# Nanobody mutations at the interface with ribosomal protein eL33

Target, large ribosomal subunit protein eL33: MAKGVVIQFRRGRKTYTPRHFLIEIGGLKSREEAKKWVGKIVRWKSSGKKEKVISGKISAPHGKKGVVRAIFERGLPGQAIGTEVEIDGT

Starting nanobody, numbered sequentially along the chain: QVQLVESGGGLVQAGDSLRVSCAGSGFDIEDYAMGWFRQAPGKEREFVASILMSGHTFYADSVRGRFTISRDNAESMMYLQMNSLKPEDTAVYYCAASENPFPYRGLLDYASYWGQGTQVTVSS

Folding the sequences together gives this model.
Amino acid sequence: MAKGVVIQFRRGRKTYTPRHFLIEIGGLKSREEAKKWVGKIVRWKSSGKKEKVISGKISAPHGKKGVVRAIFERGLPGQAIGTEVEIDGT
Amino acid sequence: QVQLVESGGGLVQAGDSLRVSCAGSGFDIEDYAMGWFRQAPGKEREFVASILMSGHTFYADSVRGRFTISRDNAESMMYLQMNSLKPEDTAVYYCAASENPFPYRGLLDYASYWGQGTQVTVSS
């Protein structure tokens, strides 16, 4: 299991796709390493007493290092940006 | 061995700007998430800003719009440009590095390495 951080991702000029997010995965130094994570399950857990888990899947590498695109089953709340996610490991 | 050394702190007046620097040695700073934290007397160390390996940045709400974190990988330097300084910004400023992404709401123990700190004092 690896750790990552949610990075905001938007598409379109005045629209956004709240289910598509960028994730930086720890320890990855190249796009080739990031490709190995495509298809892995990513989970975001809300803070507080009522923990919610929102799951997604890594869909593609993004850029040159350990950033990937993930599609979540539903949108993450705005406060998820900059917070930790867990990723099923390789 | 990883070493982080802050510099550039000092005494300034409210409204002034100041740039603090963090020199990294013993590692390639581009392979780490890095950040700035600060601690005022009698308070807990708090998150200020971070820059991830990807270059994405996060800021505490209290400094957003006034502070800018940046990194020069060729010089192995991280910077915090502090504009429109307020007396509330008075603190010891610490740079930190982590082998994992640095969540802005994360605990202090996310940092693997710390510098010794540099004092910033903002007088009214």

All structures and binding outcomes here are computed predictions, not experimental measurements.

## The Lys29 loop and the Val5 surface

Round 1 tests D31E in CDR1, where the binder's Asp31 lies against target Lys29 and forms a salt bridge with it. In predicted binding, the variant is essentially unchanged. Glu31 keeps the salt bridge without the packing, which suggests that charge matters more here than side-chain length. The starting sequence remains the working design.

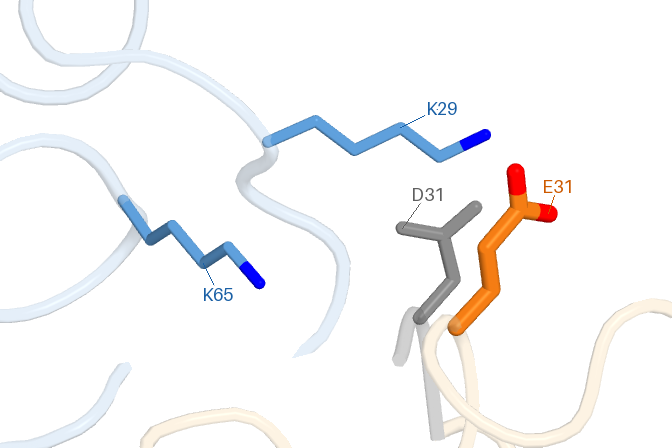
D31E near target Lys29 and Lys65, with the old side chain in gray, the new one in orange and target residues in blue. Here and below, any dashes link polar atoms that lie close in one sampled model; the discussion ignores those that don't recur across predictions.

Round 2 combines F58N/E99F. Phe58 in CDR2 rests on target Val5, Ile81 and Gly82, while Glu99 in CDR3 only grazes target Gly26 and Gly27. Introduced into the working design, the pair produces a large loss in predicted binding. The variant cannot be placed reliably on the target. Removing an aromatic ring from a nonpolar patch is a plausible cause, although E99F may contribute.

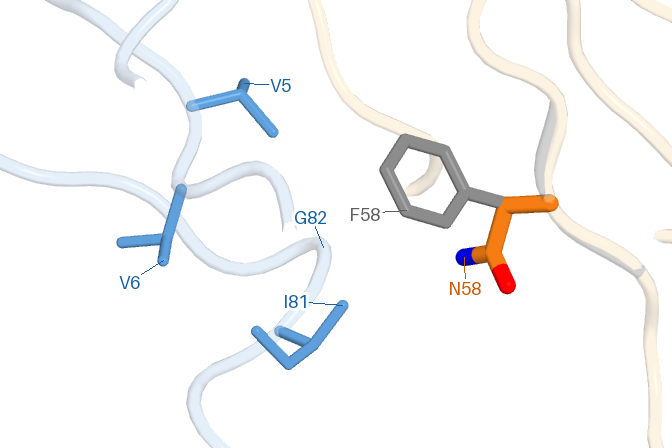
F58N, overlaid on the earlier design's pose, with target Val5, Val6, Ile81 and Gly82.

Round 3 pairs L52Y/P103A. Leu52 in CDR2 contacts target Val5 and Glu24, and Pro103 in CDR3 sits on target Thr83. What follows is a steep decline in predicted binding, again without a dependable binding geometry. Tyrosine may crowd the leucine's site, or alanine may loosen a loop that proline holds in shape. Neither mutation is kept.

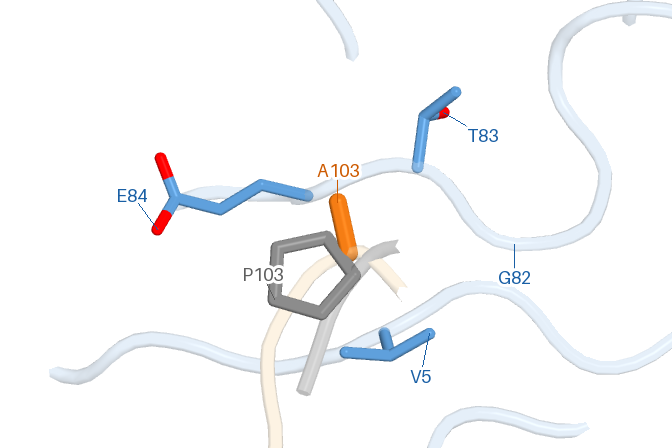
P103A beside target Val5, Gly82, Thr83 and Glu84.

## Around target Gly26 and Ile7

Round 4 introduces A33Y/H56Y. Ala33 in CDR1 has no persistent contact with the target, and His56 in CDR2 leans on target Ile7. The pair can be regarded as an upgrade to predicted binding. Tyr33 covers target Gly26 and hydrogen bonds to Glu24 and the Gly27 backbone, while Tyr56 spans target Ile7 and Val67. The added contacts apparently outweigh some packing lost by the binder's Met53, Pro101 and Pro103. The credit cannot be divided here, and both tyrosines enter the working design.

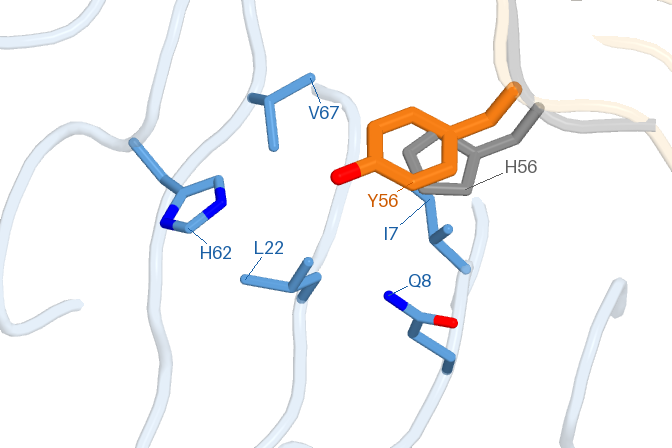
H56Y among target Ile7, Gln8, Leu22, His62 and Val67.

Round 5 makes P101I in CDR3, where Pro101 now touches target Val5 and Gly26. Predicted affinity improves. Ile101 retains those partners and extends to target Lys3 and Glu24, so a branched nonpolar side chain seems to fill this surface better. The binder's Pro103 regains target Thr83, although Tyr33 gives up its bond to target Glu24 and Leu52 leaves target Val5 and Ile7. The working design now carries A33Y/H56Y/P101I.

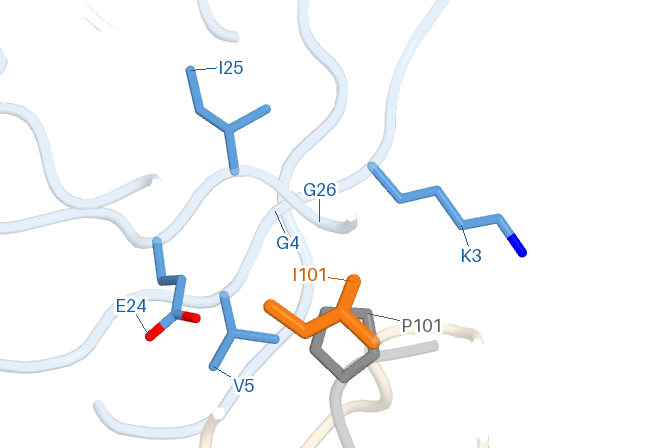
P101I with target Lys3, Gly4, Val5, Glu24, Ile25 and Gly26.

Round 6 examines D31S/I101T, replacing the salt-bridge partner of target Lys29 and the isoleucine that covers target Lys3, Val5, Glu24 and Gly26. Modelled binding is severely impaired. Ser31 offers Lys29 only a hydrogen bond, and Thr101 trades its packing for a hydrogen bond to target Glu84. These polar contacts probably cannot make up for both a charge pair and nonpolar burial.

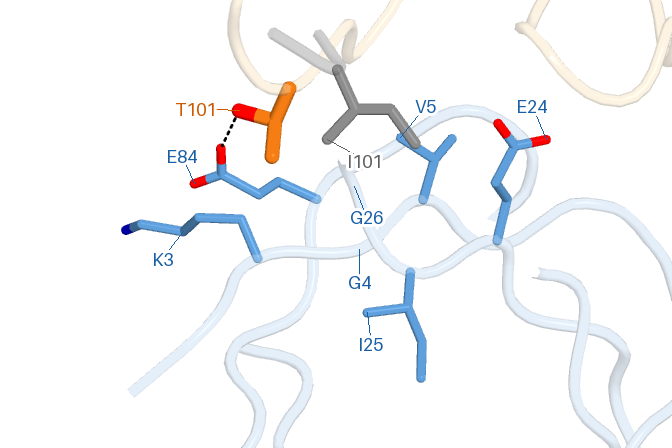
I101T with target Lys3, Val5, Glu24, Gly26 and Glu84.

## CDR2 and CDR3 over target Glu24 and Val5

Round 7 applies L52F/S54R to CDR2. Leu52 lies against target Glu24, which Ser54 hydrogen bonds through both backbone and side chain. In the working design, these mutations produce a large loss in computed binding. No convincing complex emerges. Arginine could in principle pair with glutamate, but one or both larger side chains may not fit so close to Glu24.

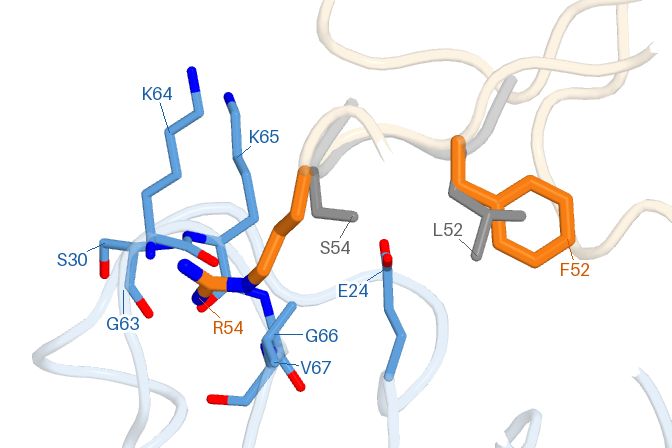
L52F/S54R, overlaid on the earlier design's pose, near target Glu24, Lys64, Lys65 and Val67.

Round 8 adds a hydroxyl with F58Y, on the ring that contacts target Val5 and Gly82. The result is a sharp decline in predicted binding. Tyr58 leaves both partners and settles on target Ile7. Together with the Asn58 variant, this suggests that the site suits a wholly nonpolar ring.

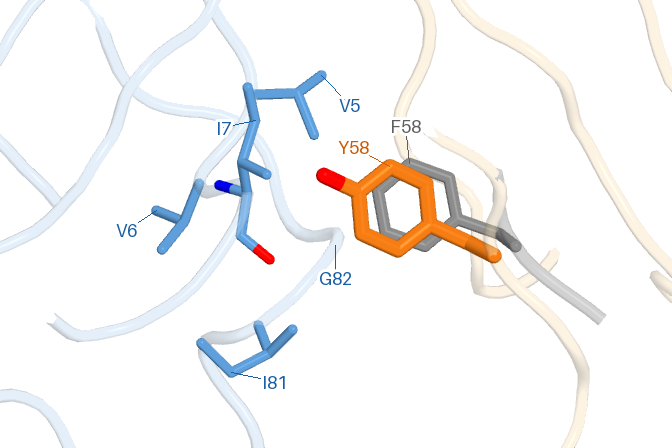
F58Y with target Val5, Val6, Ile7, Ile81 and Gly82.

Round 9 tests I101T/P103Y in CDR3, where Ile101 spans target Lys3, Val5, Glu24 and Gly26 and Pro103 meets target Thr83. This amounts to a major downgrade to predicted binding. Thr101 holds only Val5, and Tyr103 moves to target Glu84. The binder also loses the Asp31 salt bridge and the Ser54 backbone bond, though Tyr33 regains target Glu24. Changes so far from the mutations suggest that the whole binder shifts.

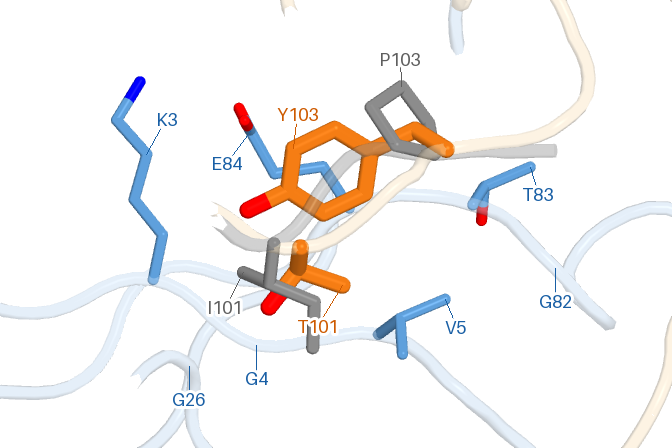
I101T/P103Y with target Lys3, Val5, Gly26, Thr83 and Glu84.

Round 10 makes I101P/F102Y, returning the same isoleucine to proline and altering Phe102, which just brushes target Val5. Predicted affinity worsens greatly. Pro101 touches only target Gly26, and Tyr102 finds no lasting partner. The binder's Tyr33 and Leu52 recover target Glu24 and Val5, respectively. Reduced coverage at position 101 is a likely factor, in line with round 5, but F102Y may share the cost.

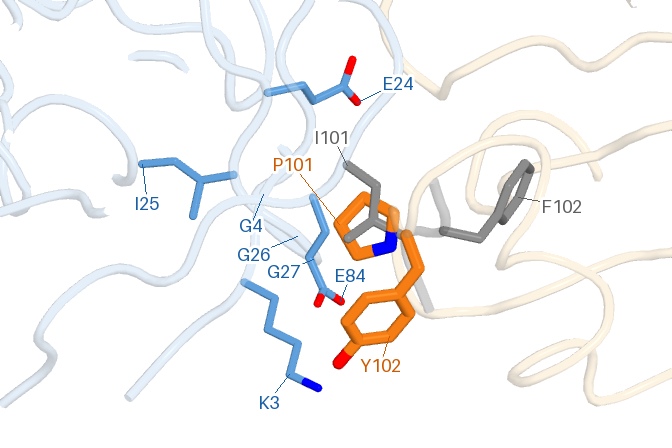
I101P/F102Y with target Lys3, Gly4, Glu24, Gly26 and Glu84.

Round 11 introduces S54D at the serine that hydrogen bonds to target Glu24. In terms of predicted binding, the variant is heavily impaired, and its position on the target is uncertain. Aspartate cannot donate the hydroxyl's hydrogen bond and would bring like charges together. Since the Arg54 variant also fares poorly, a small neutral donor appears to suit this position.

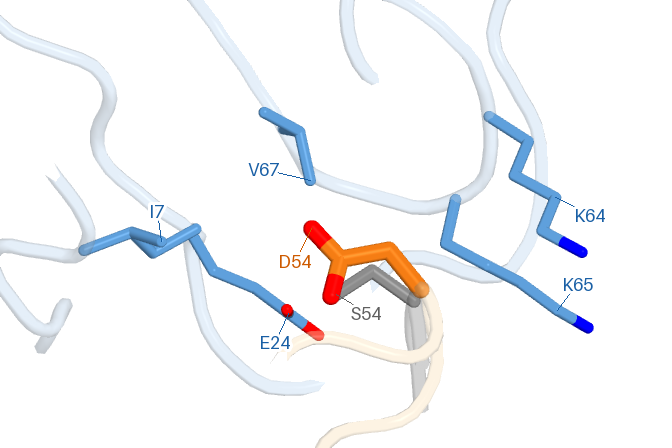
S54D, overlaid on the earlier design's pose, near target Ile7, Glu24, Lys64, Lys65 and Val67.

## The Gly27 loop and the Ile7 patch

Round 12 tests Y33F, removing the hydroxyl of the tyrosine that hydrogen bonds to the target's Gly27 backbone. The mutation produces a large loss in predicted binding. Phe33 merely skims target Glu24. The binder's Ile101 loses Glu24 and Pro103 loses target Thr83, while Leu52 and Phe58 move onto target Ile7. Because only the hydroxyl differs, its hydrogen bond probably helps set the binder's position.

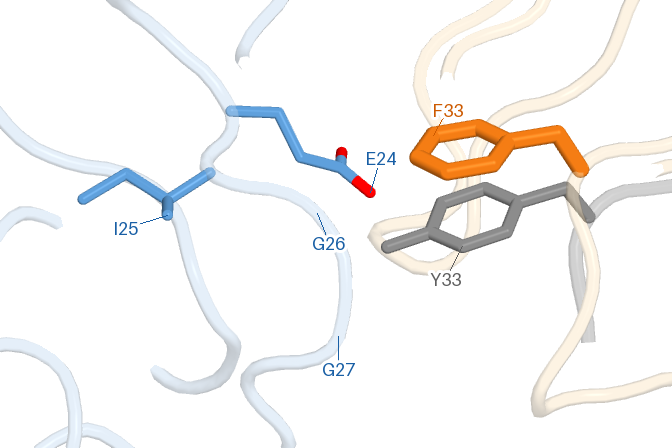
Y33F beside target Glu24, Ile25, Gly26 and Gly27.

Round 13 combines D31E/L52I, at the residues that contact target Lys29 and Glu24, respectively. The outcome is a steep decline in modelled binding. Glu31 preserves the Lys29 contacts, and Ile52 reaches target Val5 and Ile7 as well as Glu24. However, the binder's Phe58 loses Val5, and Ile101 loses target Lys3 and Glu24. D31E alone is neutral in the starting design, so L52I is the likelier cause, perhaps gaining contacts at its neighbours' expense.

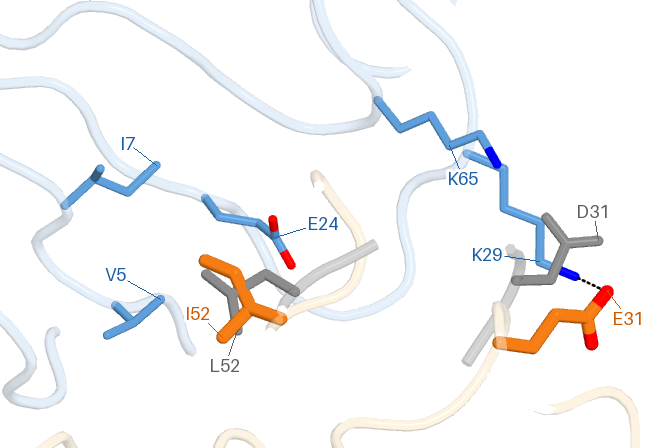
D31E/L52I with target Val5, Ile7, Glu24, Lys29 and Lys65.

Round 14 pairs Y56F/F102Y. Tyr56 rests on target Ile7, and Phe102 is in marginal contact with target Val5. The exchange is a downgrade to expected binding. Both new rings keep the old contacts, and the binder's Phe58 gains Ile7, so the contacts do not explain the result.

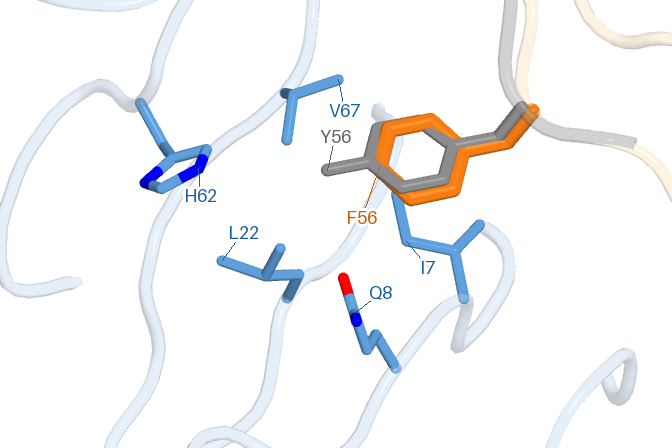
Y56F among target Ile7, Gln8, Leu22, His62 and Val67.

## CDR3 and the target's Gly82 to Glu84 segment

Round 15 applies Y56R/Y104H. Tyr56 covers target Ile7, while Tyr104 in CDR3 lies on target Gly82 and forms a backbone-to-backbone hydrogen bond with it. Predicted affinity falls drastically, and no reliable arrangement of the complex is found. Arginine may be ill suited to the nonpolar Ile7, and histidine may support the backbone pairing less well, but the two effects cannot be separated.

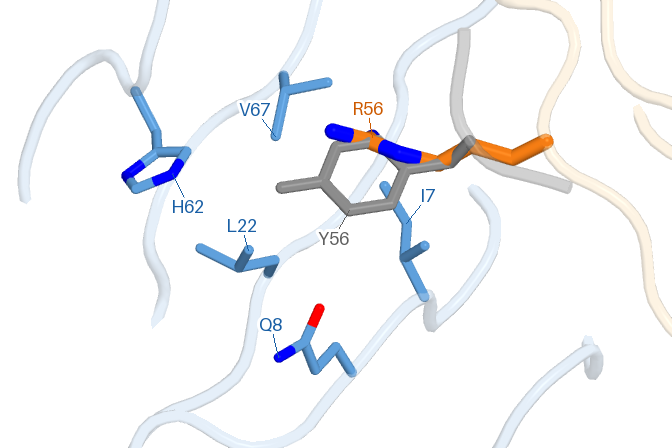
Y56R with target Ile7, Gln8, Leu22, His62 and Val67.

Round 16 tests I101L, exchanging the residue over target Lys3, Val5, Glu24 and Gly26 for its isomer. Predicted binding is impaired. Leu101 keeps Val5 and Gly26 and picks up target Gly4, but misses Lys3 and Glu24, and the binder's Pro103 slips off target Thr83. Leucine matches isoleucine in size and the earlier threonine matches its branching, so the site seems to favor both features together.

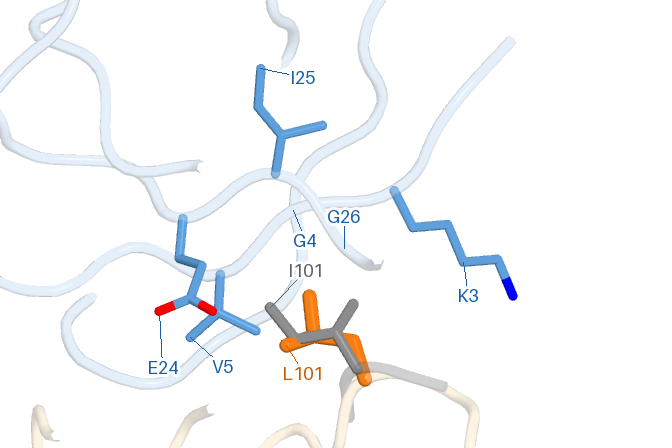
I101L with target Lys3, Gly4, Val5, Glu24, Ile25 and Gly26.

Round 17 introduces Y33V/Y110Q. Tyr33 hydrogen bonds to the target's Gly27 backbone, and Tyr110 in CDR3 to target Lys3. Placed in the working design, they produce a large loss in computed binding. Val33 only grazes target Glu24, Gln110 makes no stable contact, and the binder's Pro103 again leaves target Thr83. Given round 12, losing the Tyr33 hydroxyl could be enough, so the importance of Tyr110 remains open.

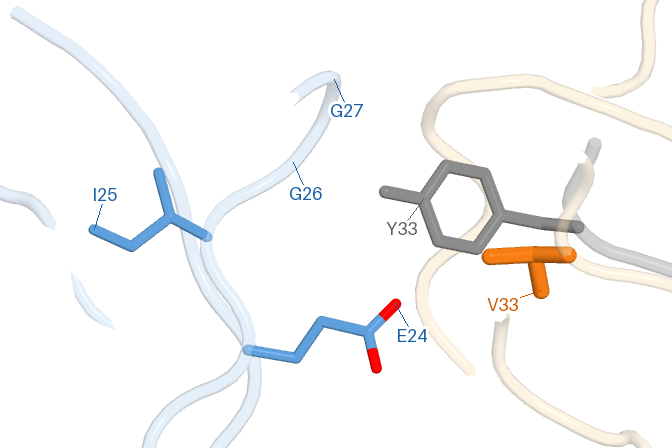
Y33V beside target Glu24, Ile25, Gly26 and Gly27.

Round 18 makes P103N at the proline that sits on target Thr83. What results is a decline in predicted binding. Asn103 instead lies against target Glu84 and forms a backbone hydrogen bond with it. As may hold for the alanine and tyrosine variants, the replacement probably gives up proline's fit on Thr83 or its restraint of the loop.

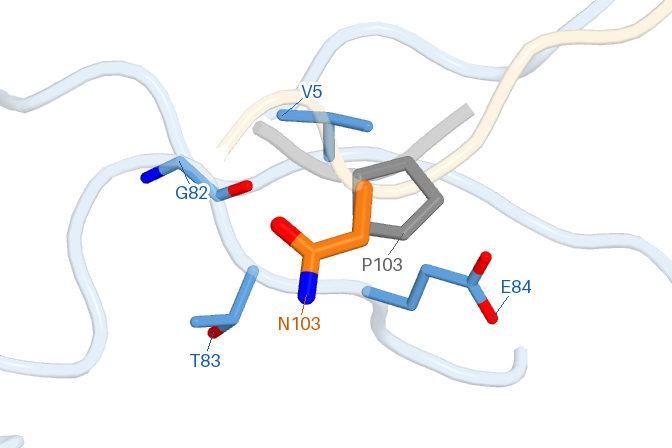
P103N with target Val5, Gly82, Thr83 and Glu84.

## The assembled interface

The best design overall is the round 5 variant, A33Y/H56Y/P101I. It is predicted to bind far better than the starting nanobody, with moderate confidence in the modelled interface.

Final sequence: QVQLVESGGGLVQAGDSLRVSCAGSGFDIEDYYMGWFRQAPGKEREFVASILMSGYTFYADSVRGRFTISRDNAESMMYLQMNSLKPEDTAVYYCAASENIFPYRGLLDYASYWGQGTQVTVSS

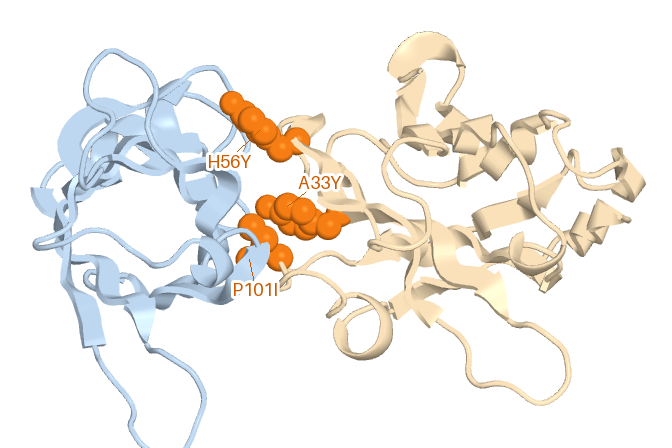
The final complex, with the target in pale blue, the binder in pale orange and side chains that differ from the start as orange spheres.

The predictions favor closely fitted nonpolar packing on the target's strands, held in place by specific polar contacts. Single mutations give the firmest guidance. Binder position 33 calls for tyrosine, whose hydroxyl can reach the target's Gly27 backbone, and position 54 for serine, a small donor to target Glu24. Phenylalanine suits position 58 over target Val5 and Gly82. Isoleucine suits position 101 across target Lys3, Val5, Glu24 and Gly26, and proline suits position 103 on target Thr83.

With less certainty, the predictions favor an acidic residue at binder position 31 facing target Lys29, leucine at 52 against target Glu24 and tyrosine at 56 on target Ile7. Tyrosines at 104 and 110, which engage target Gly82 and Lys3, are best retained, although neither is tested alone.

The changes to avoid are charge at position 54, polar groups at 58 or 101, loss of the hydroxyl at 33 and, probably, extra bulk or altered branching at 52. Even conservative substitutions can lower predicted binding to this target, and a new contact seldom compensates for displacing established ones.